User: The target is a Bacillus resolvase/invertase-type recombinase catalytic domain-containing protein.

Target sequence: MSVKVMGYVRSVSDSHKEQVSSLTKNIKEERGIHYKLLVEERKRSDRRERELFINLEKNTEQLEGITTILKKVQFSYASLENKVMQNFKYLESEIENVKMQVTKKESHE

Starting binder: MSDKEKAKKLLEEAEEELKKYKKILYENGEIFDEFVEAVKSGGDPEELQAEIIENFKEMGKIFNKIIKLLKEVLELLEKI

This is the structural model for those sequences.
């Protein structure tokens, strides 16, 4: 039991570190893309209309990229939340098991 | 303090730590929802990001503390 618990604790800690690192990276990437969109430039001439169409397509593609990354971040968070909830249930069960052992010792004495 | 009384105290401490773990878990979910909205609205989610990370670190510390407390309880039970 305790060896399995210690192995599980290490696995969960490693998973938390990986998820935190992934979340941080995704957040930074999305913020960078967003600021880039805010710094758009304009051009002159009749060709400007065609460039605006091209830029709109590019902005749309970048917004789709942000949405895709945000979906991955949300999925990663949900996955981590599930693992942390499983850890809670495991701890709850282990506390109850130890509590029953303490109660047995009290009864025997 | 007897070993039996010490074991009970450690077990109560583990139960209190578990309550903290659950509370932080649910609070972190709410903070993440706010983080998502900040990203969508073009806000500045940096502070929310930091809170999320610190809360996961705290939950990891609490997990390890509970395991240590339970191990100490079992060790005390072996003495009696």
């Amino acid at each position: 039991m305790s060896v399995k618990v210690m192995g599980y604790v290490r696995s969960v800690s490693d998973s938390h570190k990986e998820q935190v690192s992934s979340l941080t990276k995704n957040i930074k990437e999305e913020r960078g893309i967003h600021y880039k969109l805010l710094v758009e430039e304009r051009k002159r001439s009749d060709r400007r209309e065609r460039e605006l169409f091209i830029n709109l397509e590019k902005n749309t593609e970048q917004l789709e990229g942000i949405t895709t990354i945000l979906k991955k971040v949300q999925f990663s968070y949900a996955s981590l939340e599930n693992k942390v909830m499983q850890n809670f249930k495991y701890l709850e069960s282990e506390i109850e098991n130890v509590k029953m052992q303490v109660t047995k010792k009290e009864s025997h004495e | 303090m007897s070993d039996k009384e010490k074991a009970k105290k450690l077990l109560e401490e583990a139960e209190e730590e578990l309550k903290k773990y659950k509370k932080i878990l649910y609070e972190n979910g709410e903070i993440f929802d706010e983080f998502v909205e900040a990203v969508k609205s073009g806000g500045d989610p940096e502070e929310l990001q930091a809170e999320i990370i610190e809360n996961f670190k705290e939950m990891g510390k609490i997990f390890n503390k509970i395991i240590k407390l339970l191990k100490e309880v079992l060790e005390l039970l072996e003495k009696i």

Advisor: All structures and binding effects here are computed predictions, not experimental measurements.

User: What happens with L to E at position 18 and Q to E at position 49 of the binder? L18 lies against target F88, L91, E92 and I95, and Q49 against target I27.

Advisor: Predicted affinity decreases, so the starting binder remains the template. E18 keeps target F88 and I95, while E49 has no lasting contact. Placing a negative charge on a hydrophobic patch, close to the target's negative E92, is a plausible cause.

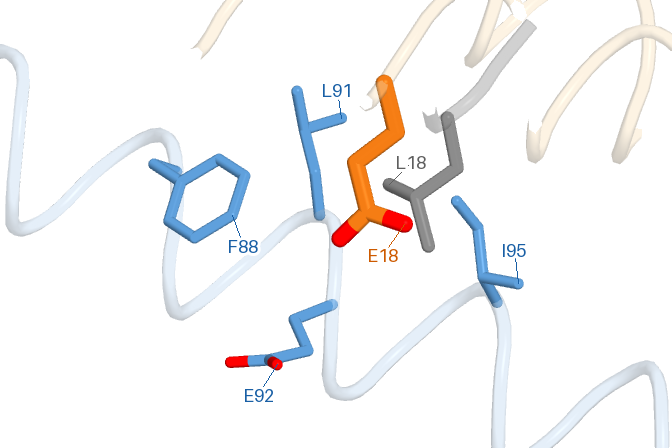
L to E at position 18 near target F88, L91, E92 and I95, with the old side chain gray, the new orange and target residues blue. These views use one predicted model apiece and draw its polar contacts as dashes; the description keeps to bonds found in a majority of the models.

User: And Y to F at position 21 with M to I at position 59? Both touch target V84; Y21 also hydrogen-bonds to its backbone and meets target F88.

Advisor: This variant is more likely to bind, by the model, and becomes the template. F21 loses the hydrogen bond but adds target L91, and I59 keeps target V84. Hydrophobic packing may improve, though neither substitution can be credited alone.

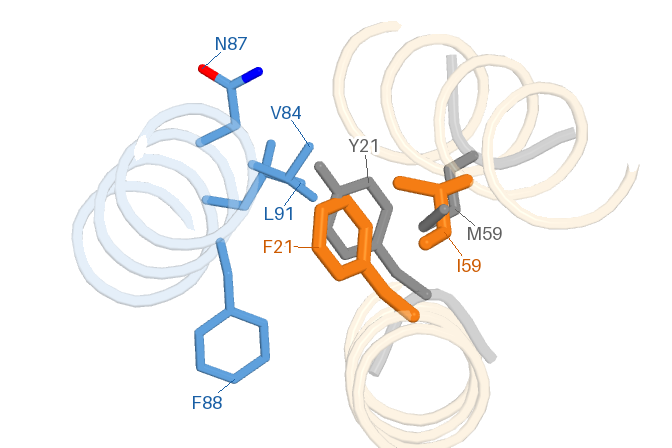
Y to F at position 21 and M to I at position 59, with target V84, N87, F88 and L91.

User: What about K to M at position 4 and F to Y at position 21? K4 touches target E106, and F21 target V84, F88 and L91.

Advisor: Predicted affinity increases, making this the new template. The binder shifts, and M4 lies along target K105 and E106, perhaps suiting their hydrocarbon stems. Y21 regains its hydrogen bond while keeping all three contacts. Either substitution could contribute.

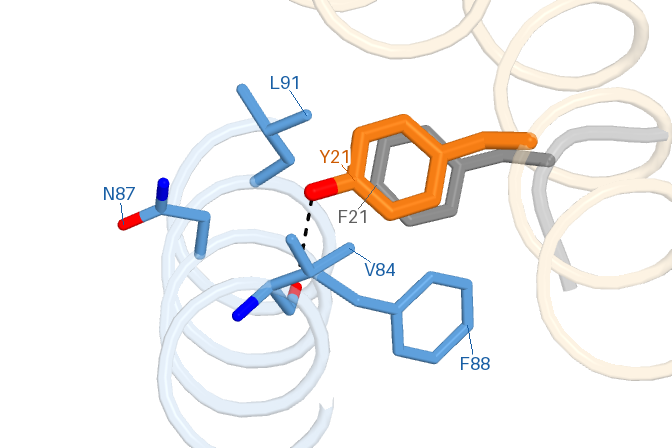
F to Y at position 21, with target V84, N87, F88 and L91.

User: How about L to I at position 18 and F to L at position 32? L18 covers target F88, L91, E92 and I95; F32 covers target V73, Q74 and Y77.

Advisor: The pair is predicted to be harmful and is dropped. I18 keeps all four partners, but L32 retains only target Y77, and binder N28 and G29 lose their backbone hydrogen bonds to that tyrosine. Losing the broad aromatic ring may be responsible.

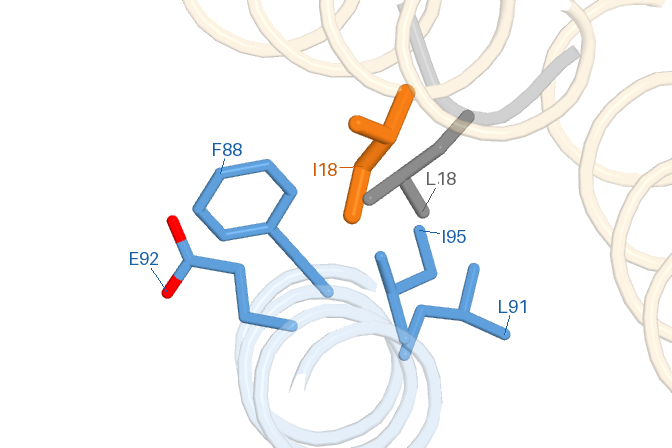
L to I at position 18, with target F88, L91, E92 and I95.

User: What of Q to G at position 49 and V to T at position 73? Q49 now has no stable contact, and binder V73 touches target V98.

Advisor: Predicted affinity holds about level, so the template stays. T73 still touches target V98, probably because threonine is shaped like valine, and G49 has no partner.

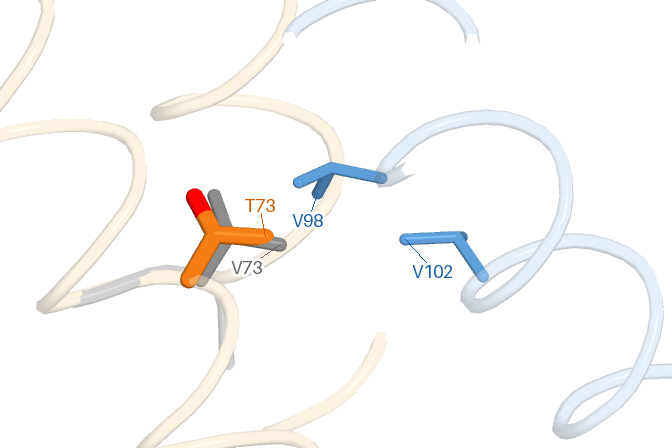
V to T at position 73, with target V98 and V102.

User: And Y to W at position 21 with E to Y at position 46? Y21 hydrogen-bonds to target V84 and touches it, F88 and L91. E46 has no lasting contact.

Advisor: Predicted affinity decreases sharply, and the template stands. W21 adds target N87 but loses the hydrogen bond, while Y46 grazes target R31. The binder moves, and its A14, L18 and I59 each lose a contact, suggesting that tryptophan is too bulky here.

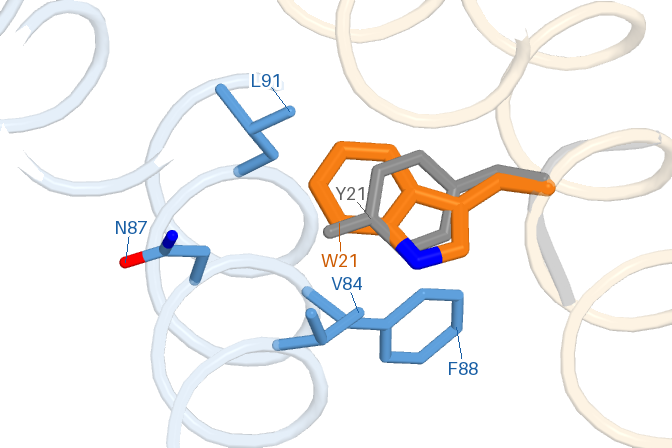
Y to W at position 21, with target V84, N87, F88 and L91.

User: What about A to F at position 14 and F to I at position 63? A14 touches target I95, and F63 target N87, Y90 and L91.

Advisor: By the model, this variant is far less likely to bind, so it is discarded. F14 keeps target I95, but I63 has no stable partner in the shifted complex. Crowding at 14, the missing ring at 63, or both could explain it.

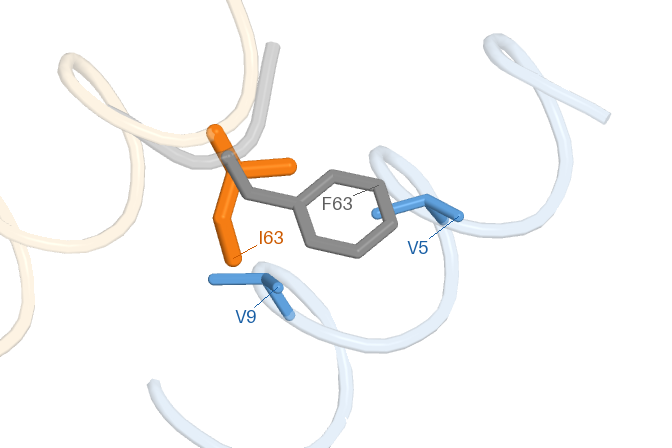
F to I at position 63, with target V5 and V9.

User: How do L to W at position 18 and E to Q at position 46 fare? L18 meets target F88, L91, E92 and I95; E46 has no regular partner.

Advisor: They are predicted to be very harmful and are not kept. W18 reaches the same four residues and Q46 none, but the binder shifts and its Y21 loses both packing and hydrogen bonding with target V84. The large ring probably displaces neighbouring contacts.

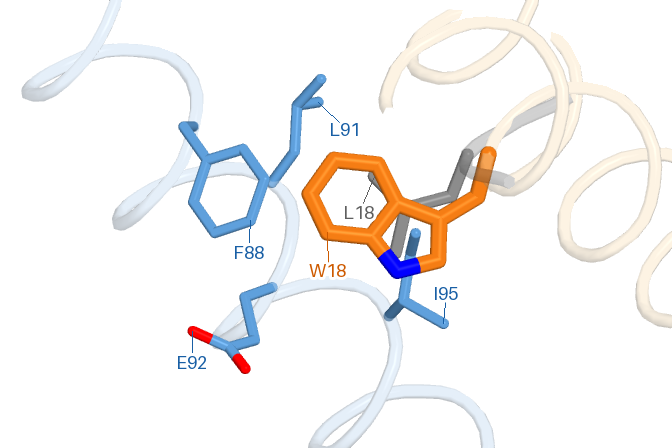
L to W at position 18, with target F88, L91, E92 and I95.

User: And G to Q at position 42 with G to D at position 60? Neither glycine contacts the target consistently.

Advisor: These substitutions are predicted to be harmless, without improving on the template. Neither new side chain finds a lasting partner, which likely explains it.

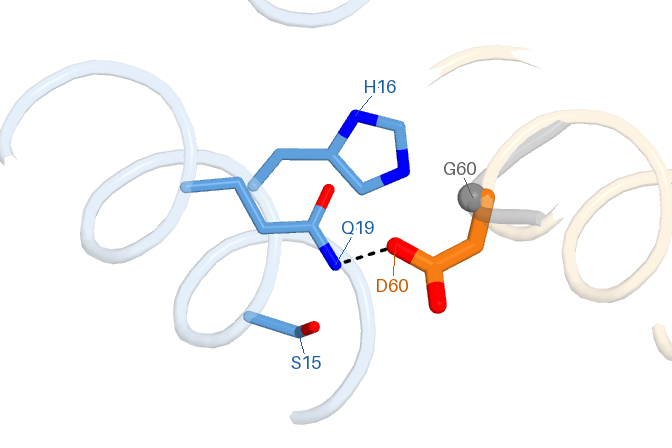
G to D at position 60, with target S15, H16 and Q19.

User: What about S to T at position 2 with G to Q at position 42, both loop residues without stable target contacts?

Advisor: Predicted affinity is about the same, and the template remains. Both stay unengaged. The binder shifts and its L77 loses a backbone hydrogen bond to target K105, at little apparent cost.

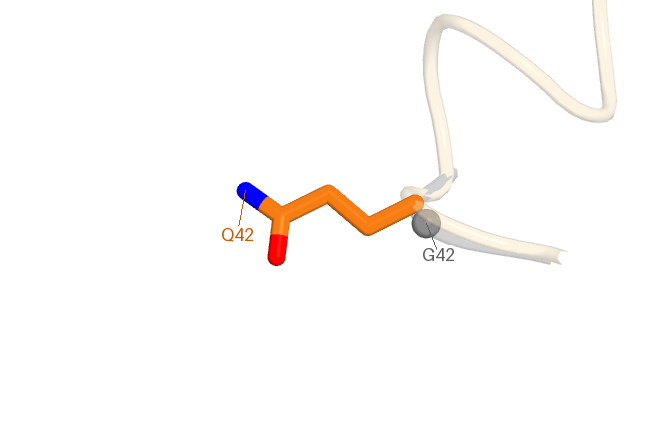
G to Q at position 42, with no target residue close enough to draw.

User: How about E to Q at position 51 and I to K at position 67? E51 has no regular partner, and I67 rests on target L91.

Advisor: The variant is about as likely to bind, by the model, and is not adopted. Q51 stays free, and K67 only brushes target L91, suggesting that this contact is dispensable.

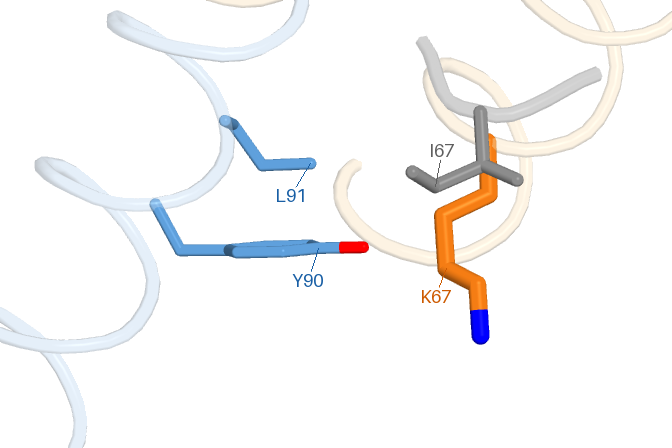
I to K at position 67, with target Y90 and L91.

User: And P to A at position 45 with E to Q at position 51? Neither holds a target contact.

Advisor: Predicted affinity hardly changes, nor does the template. Both replacements appear to sit outside the interface.

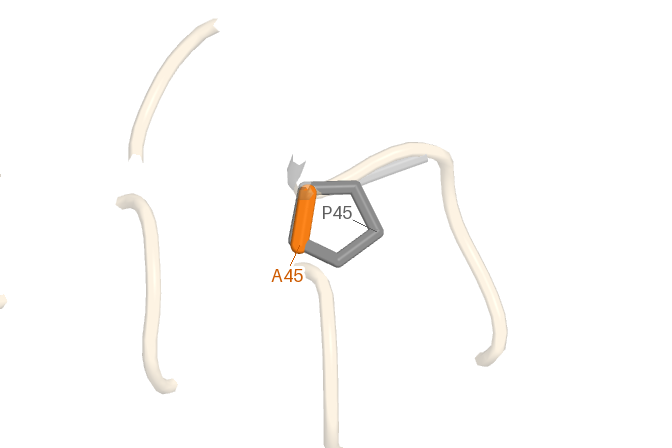
P to A at position 45, with no target residue near enough to show.

User: What of E to K at position 46 and Q to G at position 49, neither in lasting contact with the target?

Advisor: The pair is predicted to be harmless but is not carried forward. Neither gains a partner, which may be why even a charge reversal is tolerated.

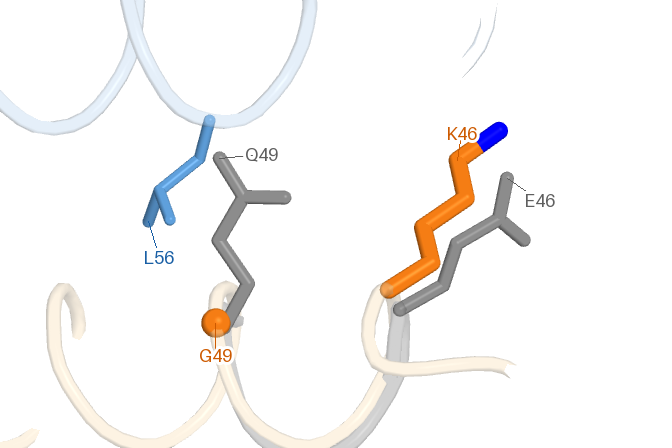
E to K at position 46 and Q to G at position 49, with target L56.

User: And L to A at position 18 with Q to G at position 49? L18 touches target F88, L91, E92 and I95; Q49 has no stable partner.

Advisor: Predicted affinity stays about level, so the template holds. A18 only skims target F88 and I95, and G49 target I27. The binder shifts, gaining contacts with target I27, E30 and H34 that may compensate. Position 18 seems to tolerate shrinking better than added charge or bulk.

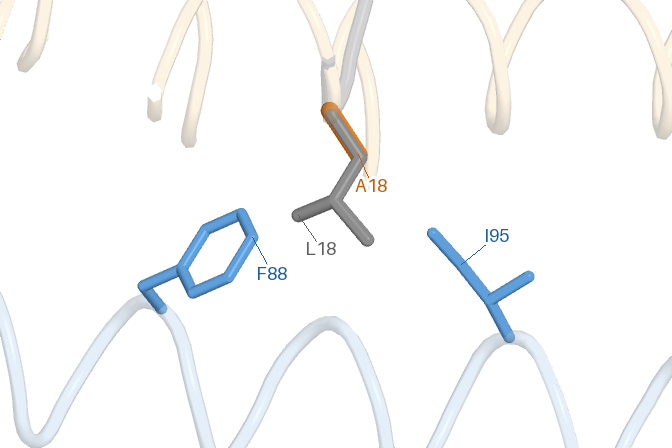
L to A at position 18, with target F88 and I95.

User: What about K to Y at position 22 and I to H at position 80? K22 touches target F88, and I80 target K105 and E109.

Advisor: By the model, this is about as likely to bind as the template, which stays. Y22 adds target M85, and H80 adds a hydrogen bond to target E109 as the binder shifts. The contacts do not explain why no gain follows.

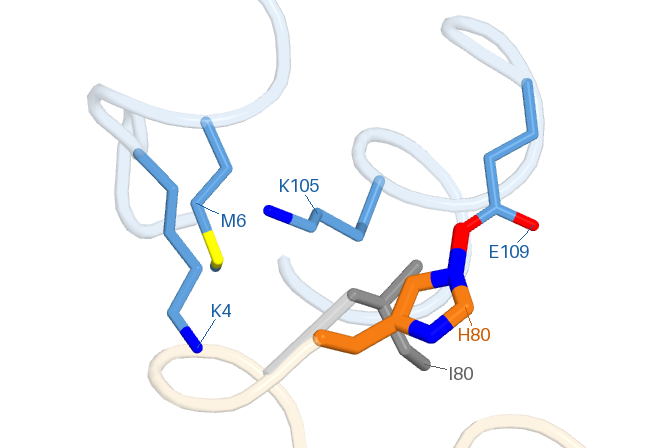
I to H at position 80, with target K4, M6, K105 and E109.

User: How about Q to K at position 49 and V to T at position 73? Q49 lacks a regular partner, and binder V73 meets target V98.

Advisor: Both together are predicted to be harmless, leaving the template in place. K49 stays unengaged and T73 keeps target V98, again suggesting that a small branched side chain suffices.

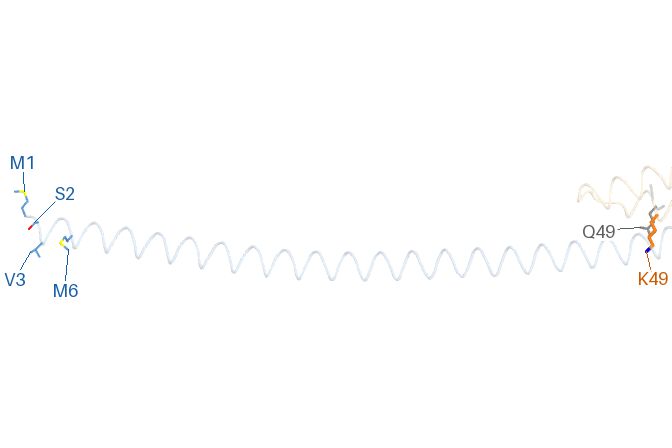
Q to K at position 49, with target M1, S2, V3 and M6.

User: And F to L at position 35 with L to I at position 77? F35 has no lasting contact; L77 touches target Q101, V102 and K105, with a backbone hydrogen bond to K105.

Advisor: Predicted affinity is little changed, so the template is retained. L35 stays free, and I77 loses only its packing against target K105. As the binder shifts, its L11 gains target V98 and V102, perhaps offsetting losses at target Y90 and L91.

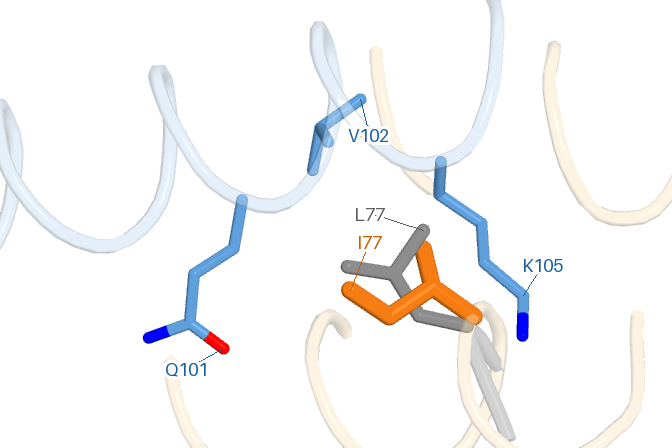
L to I at position 77, with target Q101, V102 and K105.

User: Which design is best overall, and what does this target want?

Advisor: The best carries K to M at position 4 and M to I at position 59. It is far more likely to bind than the start, by the model, and its predicted interface is confident.

Final binder: MSDMEKAKKLLEEAEEELKKYKKILYENGEIFDEFVEAVKSGGDPEELQAEIIENFKEIGKIFNKIIKLLKEVLELLEKI

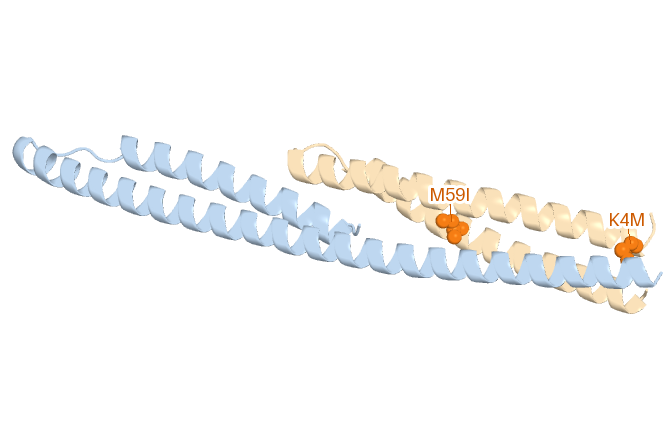
The final complex, with the target pale blue, the binder pale orange and side chains differing from the start as orange spheres.

The predictions favor two binder helices covering the target's helical face from L70 to E106, mostly with hydrophobic side chains. They favor binder F32 against target Y77, binder F63 against target Y90 and L91, and tyrosine or phenylalanine at 21 against target V84 and F88. Binder L18 and a small A14 suit the patch around target I95, with binder I59 on target V84 and binder M4 along target K105 and E106. Binder K8 and E15 add salt bridges to target E106 and K99, though their value is untested.

Because substitutions come in pairs, individual preferences are inferences. The predictions favor keeping the rings at 32 and 63, and avoiding tryptophan at 18 or 21, a negative charge at 18 and bulk at 14.